# Shaping a nanobody against a Lysobacter repeat protein

Our target is a tetratricopeptide repeat protein from Lysobacter, or possibly one domain of it: MTNYYLRQQLDSAIEEINSGSCSVAKGILEPLIRLLVPEAIYLYSTFSVADSESDADFEMRSVSLLNDAAMLGYAPAMYALGTHYESGDVIDRDMNRAEILFSSAAAQGHMRSKFRYGLILLDDQRENSRDKAKSLIREAAEGGVEDAADFLKELEQ

Our starting nanobody is: QVQLQESGGGLVQAGGSLRLSCTTSGLKINRYAMSWFRQAPGEEREFVGAINVRYGITDYADSVKGRFTISRDNAKNTFYLQMNSLKTEDTAVYYCAANRAAGILRPEQYRYWGQGTQVTVSS

The site is mostly helical. It offers aromatic residues such as Y42, F58 and Y79, alongside the acids D55, E59 and, in a loop, D89. Numbering runs sequentially along each chain and follows no antibody scheme.

Every structure and outcome here is a computed prediction, untested by experiment. We compare each variant with the parent, meaning the best design so far, and all swaps are in the binder.

## The CDR3 and CDR2 loops

We begin in CDR3, with N to Q at position 99 and A to S at position 102. The starting design has no reliable placement on the target, so neither old residue has contacts we can assign. The pair is predicted to be harmful. The placement stays uncertain, which leaves us no structural explanation.

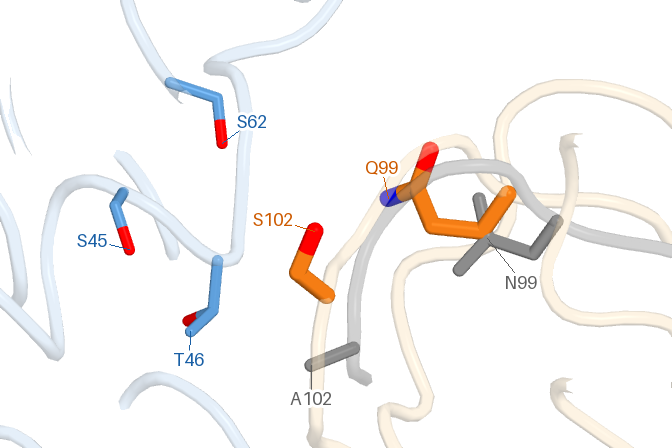
The swaps N to Q at position 99 and A to S at position 102, with old side chains in gray, new ones in orange, and target S45, T46 and S62 in blue. Here and below, any dashes link polar atoms that lie close in one sampled model; the description keeps to bonds found in a majority of the models.

From the same unplaced start, we try V to E at position 53 in CDR2 and G to A at position 103 in CDR3. This variant is predicted to bind more tightly and becomes the parent. It settles into a definite pose, with a backbone hydrogen bond from E53 to target Y79, while A103 makes no consistent contact. Alanine may stiffen the loop, but we cannot credit either swap alone.

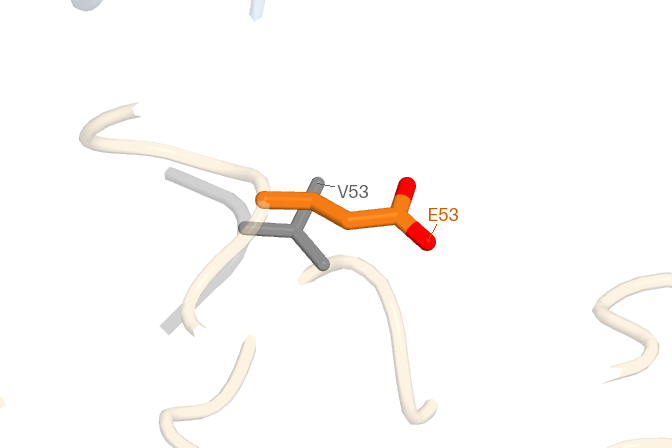
The swap V to E at position 53, with no target residue near enough to draw.

Next comes T to A at position 58, where the CDR2 threonine just grazes target R112. The swap is predicted to be neutral, and the parent stays. Alanine makes no lasting contact, so that light touch probably matters little.

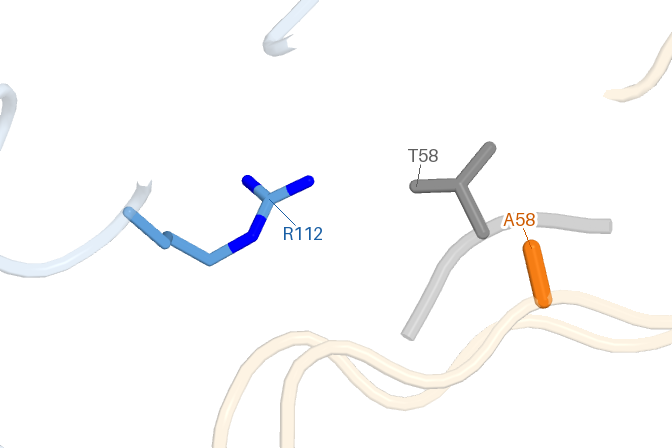
The swap T to A at position 58, with target R112.

Now take N to Q at position 99 by itself. The asparagine has no regular partner on the target. Lengthening it is predicted to diminish binding. Glutamine finds no partner either, and binder E53 loses its hydrogen bond to target Y79. Perhaps position 99 helps set the shape of the loops.

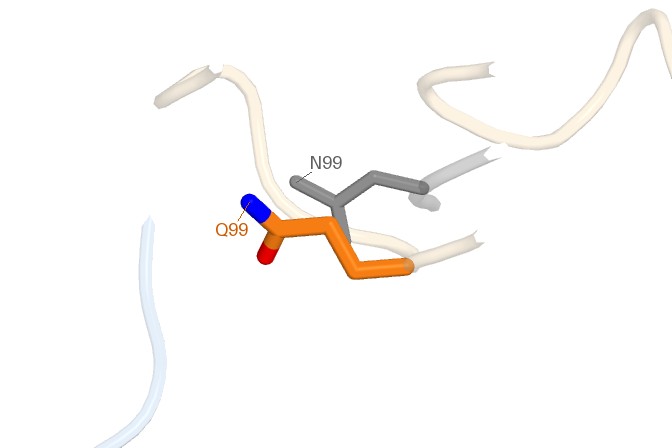
The swap N to Q at position 99, with no target residue in drawing range.

## The contacts around target H84, E59 and S19

Binder R54, in CDR2, hydrogen bonds to target T83 and S87, rests against H84 and forms a salt bridge with D89. Binder R100, in CDR3, lies against target E59 and pairs with its charge. We swap R to H at position 54 and R to Y at position 100.

The result is predicted to be deleterious. H54 keeps target T83 and H84 but gives up S87 and D89, and Y100 lies against target F58 and E59. Binder R31 gains a salt bridge to target E59, while binder R72 and Q109 lose their links to target D147 and I17, respectively. The lost polar contacts may outweigh the gains.

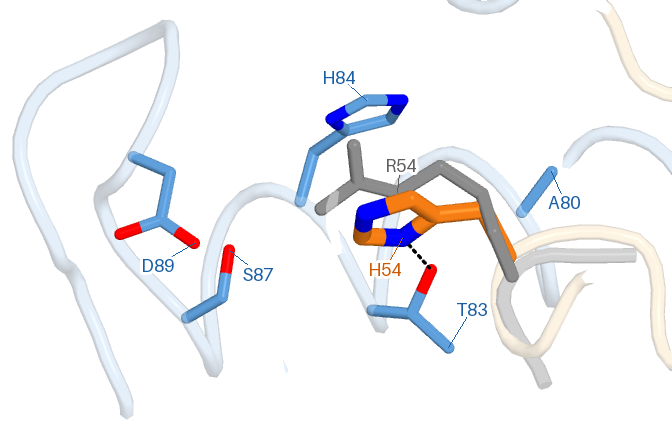
The swap R to H at position 54, with target T83, H84, S87 and D89.

What about R to W at position 54, with R to F at position 106? R54 holds the network we just saw, and R106, in CDR3, touches target S19 and hydrogen bonds to its backbone. This variant is predicted to bind far more weakly. It has no dependable pose, so we can only suspect that a bulky ring is a poor fit at one or both polar spots.

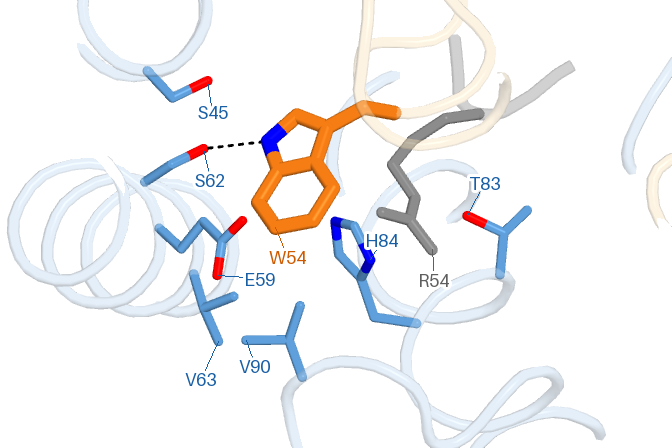
The swap R to W at position 54, with target residues including T83, H84 and V90.

Within CDR3, we try R to H at position 100 and A to L at position 102. R100 has its salt bridge to target E59, and A102 sits against target T46, sharing a backbone-to-backbone hydrogen bond. These swaps are predicted to be harmless but no gain, so the parent stays.

H100 contacts target D55, F58 and E59, hydrogen bonding to the last, and L102 keeps both T46 contacts. Elsewhere, contacts shuffle: target D89, for example, loses its salt bridge to binder R54 and gains a hydrogen bond from binder N30. The trades seem to cancel.

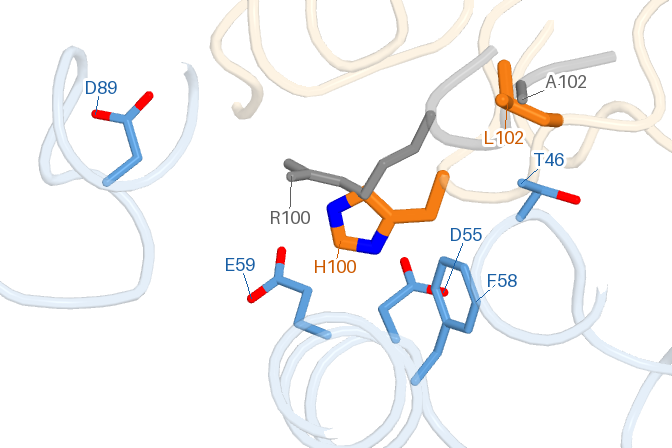
The swaps R to H at position 100 and A to L at position 102, with target T46, D55, F58 and E59.

## CDR2 and the surface around target Y79 and R112

Binder G56 only brushes target Y79 and R112, while binder R111, in CDR3, forms a salt bridge with target D55. We swap G to K at position 56 and R to F at position 111. Together they are predicted to be very harmful, and no clear pose remains. Lysine may crowd or repel target R112, and phenylalanine cannot form a salt bridge, so either could be responsible.

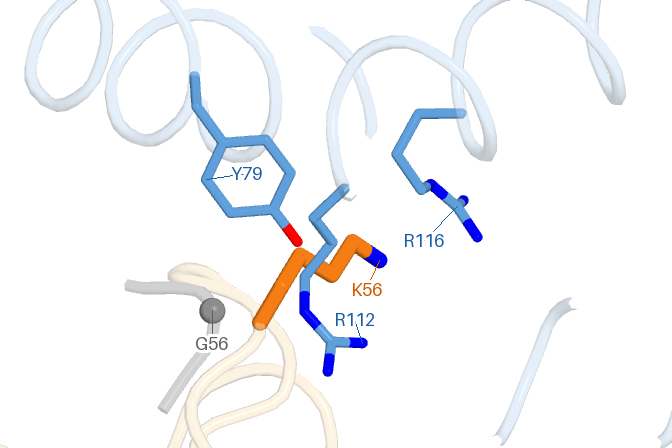
The swap G to K at position 56, laid onto the parent's pose, with target Y79, R112 and R116.

The next variant combines R to Y at position 54 with G to S at position 56, changing both the network around target H84 and the light touch on Y79 and R112. It is predicted to bind more weakly. With its placement unresolved, we cannot tell whether losing the arginine or the glycine costs more.

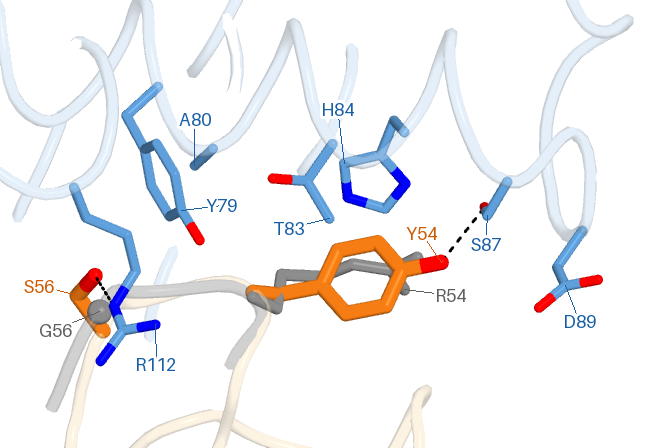
The swaps R to Y at position 54 and G to S at position 56, with target Y79, H84, D89 and R112.

At the same two contact points, we reverse the sizes: R to T at position 54 and G to W at position 56. This pair is also predicted to be deleterious, with no trustworthy pose. Threonine may be too short to replace arginine's bonds, and tryptophan too large for glycine's place.

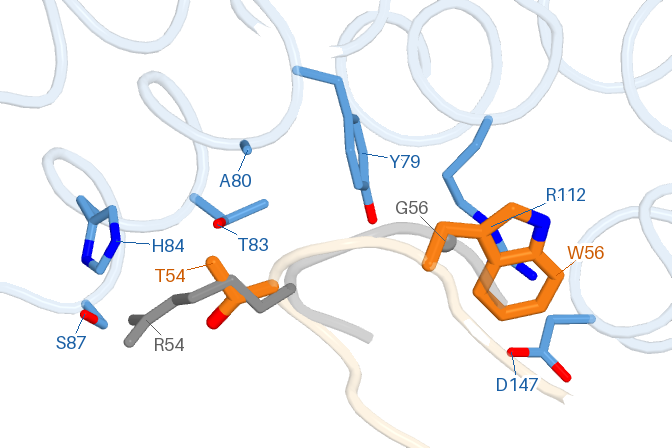
The swaps R to T at position 54 and G to W at position 56, with target Y79, T83, H84 and R112.

Here is a single swap, R to S at position 54, replacing the side chain that meets target T83, H84, S87 and D89. It is predicted to diminish binding, and the pose becomes uncertain. So position 54 matters in its own right, and serine presumably offers too little reach or packing surface.

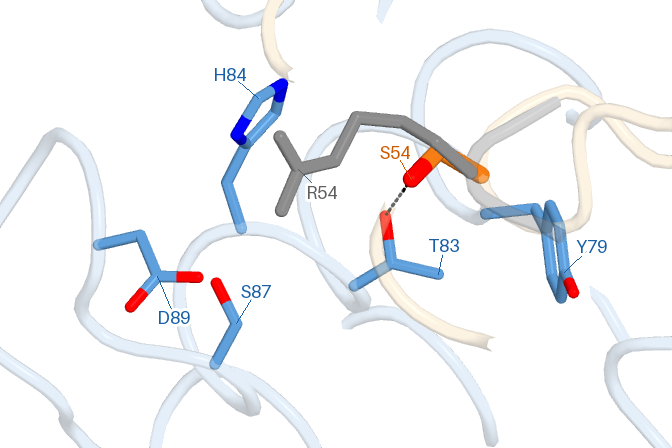
The swap R to S at position 54, with target Y79, T83, H84, S87 and D89.

On either side, we try E to D at position 53 and Y to D at position 55. E53 has its backbone hydrogen bond to target Y79, and Y55 nestles against target Y42, T46 and A80. The change is predicted to be harmful, leaving no convincing placement. A small acid seems a poor substitute for a well-packed ring, though the swap at 53 may contribute.

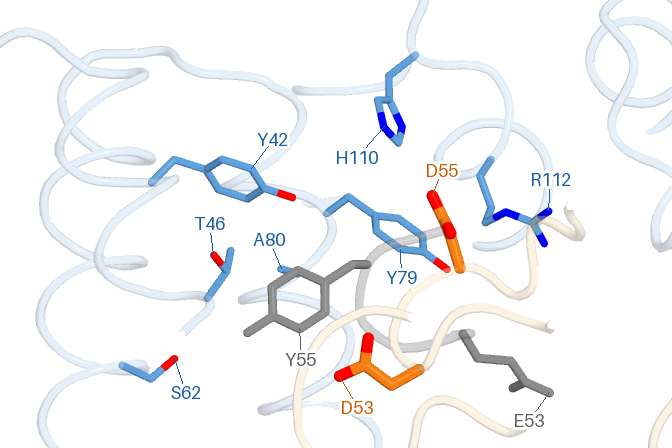
The swaps E to D at position 53 and Y to D at position 55, laid onto the parent's pose, with target Y42, T46, Y79 and A80.

Now consider G to R at position 56 alone, where glycine skims target Y79 and R112. This is predicted to diminish binding sharply, and the nanobody has no settled pose. Every variant with a side chain here fares worse, which suggests tight space or a backbone shape that needs glycine. Repulsion from target R112 could add to the cost.

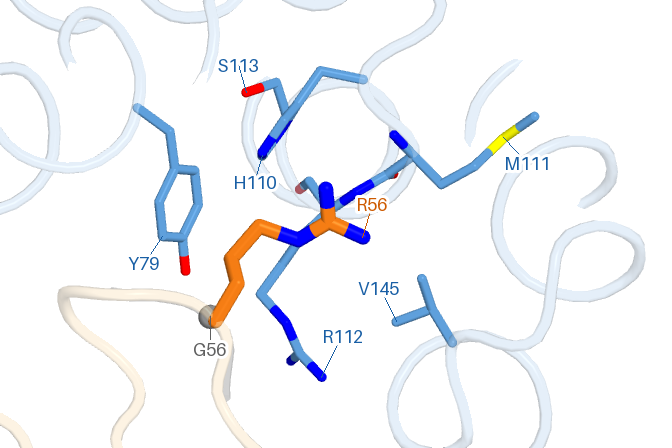
The swap G to R at position 56, laid onto the parent's pose, with target Y79, H110 and R112.

## The base of CDR2 and the contacts near target G20 and D89

We move to I to S at position 51, a CDR2 residue with no persistent target contact. The swap is predicted to be beneficial, and this variant becomes the parent. Serine does not engage the target either. Binder Q109 now leans on target G20, and binder R72 loses its salt bridge to target D147. These contacts do not explain the gain, which may be indirect.

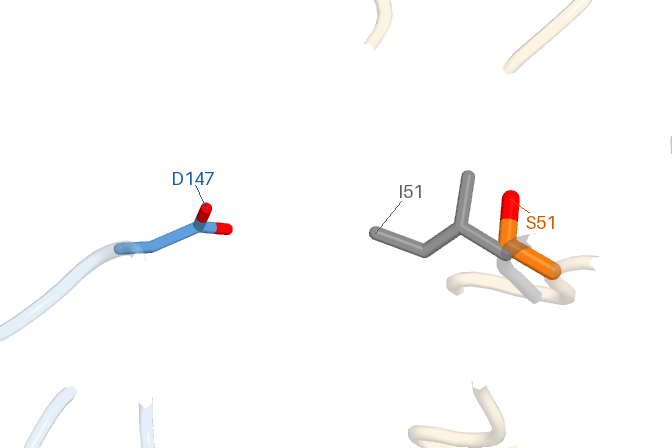
The swap I to S at position 51, with target D147.

Next we swap R to I at position 54 and Q to N at position 109, in CDR3. In this parent, R54 hydrogen bonds to target T83 and S87 and lies against T83 and H84, with no salt bridge to D89. Q109 rests on target G20. The pair is predicted to boost binding, and both swaps are carried forward.

I54 keeps the backbone hydrogen bond to target T83 and the packing against H84, while N109 only grazes target S19 and G20. Binder Y55 gains a hydrogen bond to target S45, and binder R31 loses a salt bridge to target D89. Isoleucine may supply packing that smaller polar residues lack, without the bulk of a ring. But two swaps arrive together, on a different parent from the earlier tests, so that remains an inference.

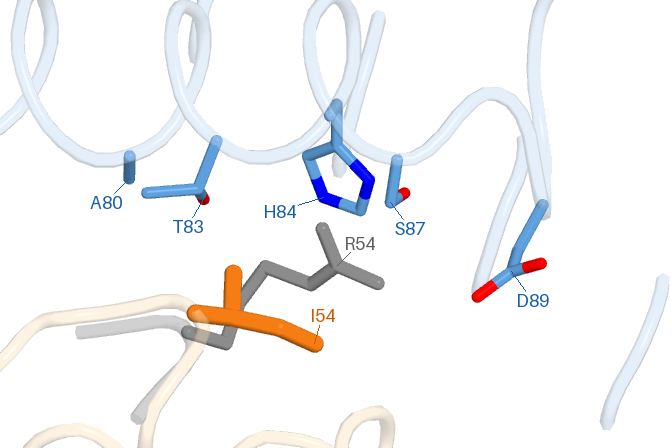
The swap R to I at position 54, with target A80, T83, H84, S87 and D89.

Binder N30, in CDR1, hydrogen bonds to target D89, and binder A101, in CDR3, sits against target F58. We swap N to L at position 30 and A to G at position 101. The variant is predicted to be neutral, and the parent stays.

L30 lightly touches target S87 and D89, as G101 does T46 and F47. Binder R31 regains its salt bridge to target D89 and adds packing against E59 and V90, while binder Y55 loses its new hydrogen bond to target S45. The gains at R31 may offset the losses.

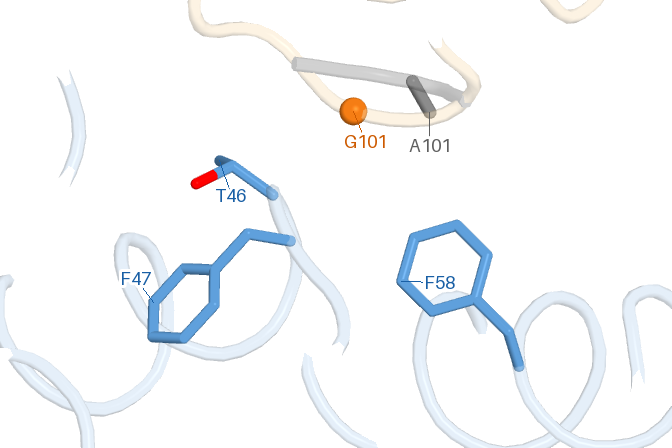
The swap A to G at position 101, with target T46, F47 and F58.

## The whole interface

The best design overall is: QVQLQESGGGLVQAGGSLRLSCTTSGLKINRYAMSWFRQAPGEEREFVGASNEIYGITDYADSVKGRFTISRDNAKNTFYLQMNSLKTEDTAVYYCAANRAAAILRPENYRYWGQGTQVTVSS

It carries I to S at position 51, V to E at 53, R to I at 54, G to A at 103 and Q to N at 109. It is predicted to bind far more tightly than the start, with moderate confidence in the modelled interface.

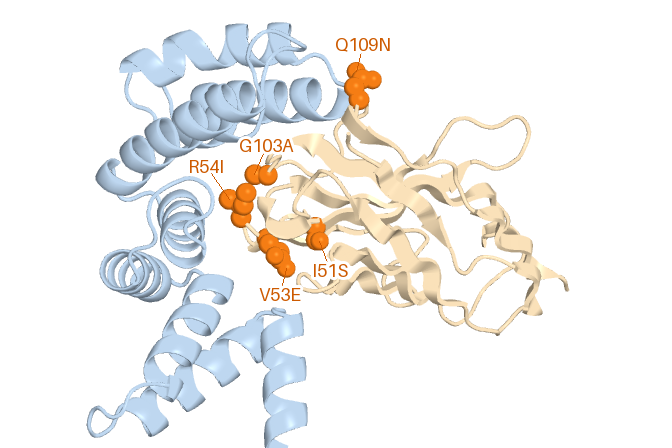
The final complex, with the target in pale blue, the binder in pale orange, and side chains that differ from the start as orange spheres.

So what does this target want? In CDR2, the predictions favor a residue at 54 that lies against target H84, with isoleucine or arginine serving best. They favor tyrosine at 55, which packs against target Y42, T46 and A80 and hydrogen bonds to S45 and S62. They also favor glycine at 56, whose backbone bonds to target R112, and serine over isoleucine at 51.

Opposite the target's acids, the favored design places basic and hydrogen-bonding residues. Binder K28 and N30 meet target D89, binder R31 pairs with target E59, and binder Y32, R100 and R111 converge on target D55. CDR3 adds nonpolar packing, with A101 on target F58, A103 on target Y42 and T46, and I104 on target I14, I17 and N18. Binder E108 bonds to target N18, backbone to backbone. These contacts are not tested singly, and positions 30 and 100 to 102 tolerate some change.

The predictions argue against a side chain at 56, serine at 54 and glutamine at 99. More tentatively, since the evidence comes from paired swaps, they disfavor rings or threonine at 54, an acid at 55, and phenylalanine in place of arginine at 106 or 111.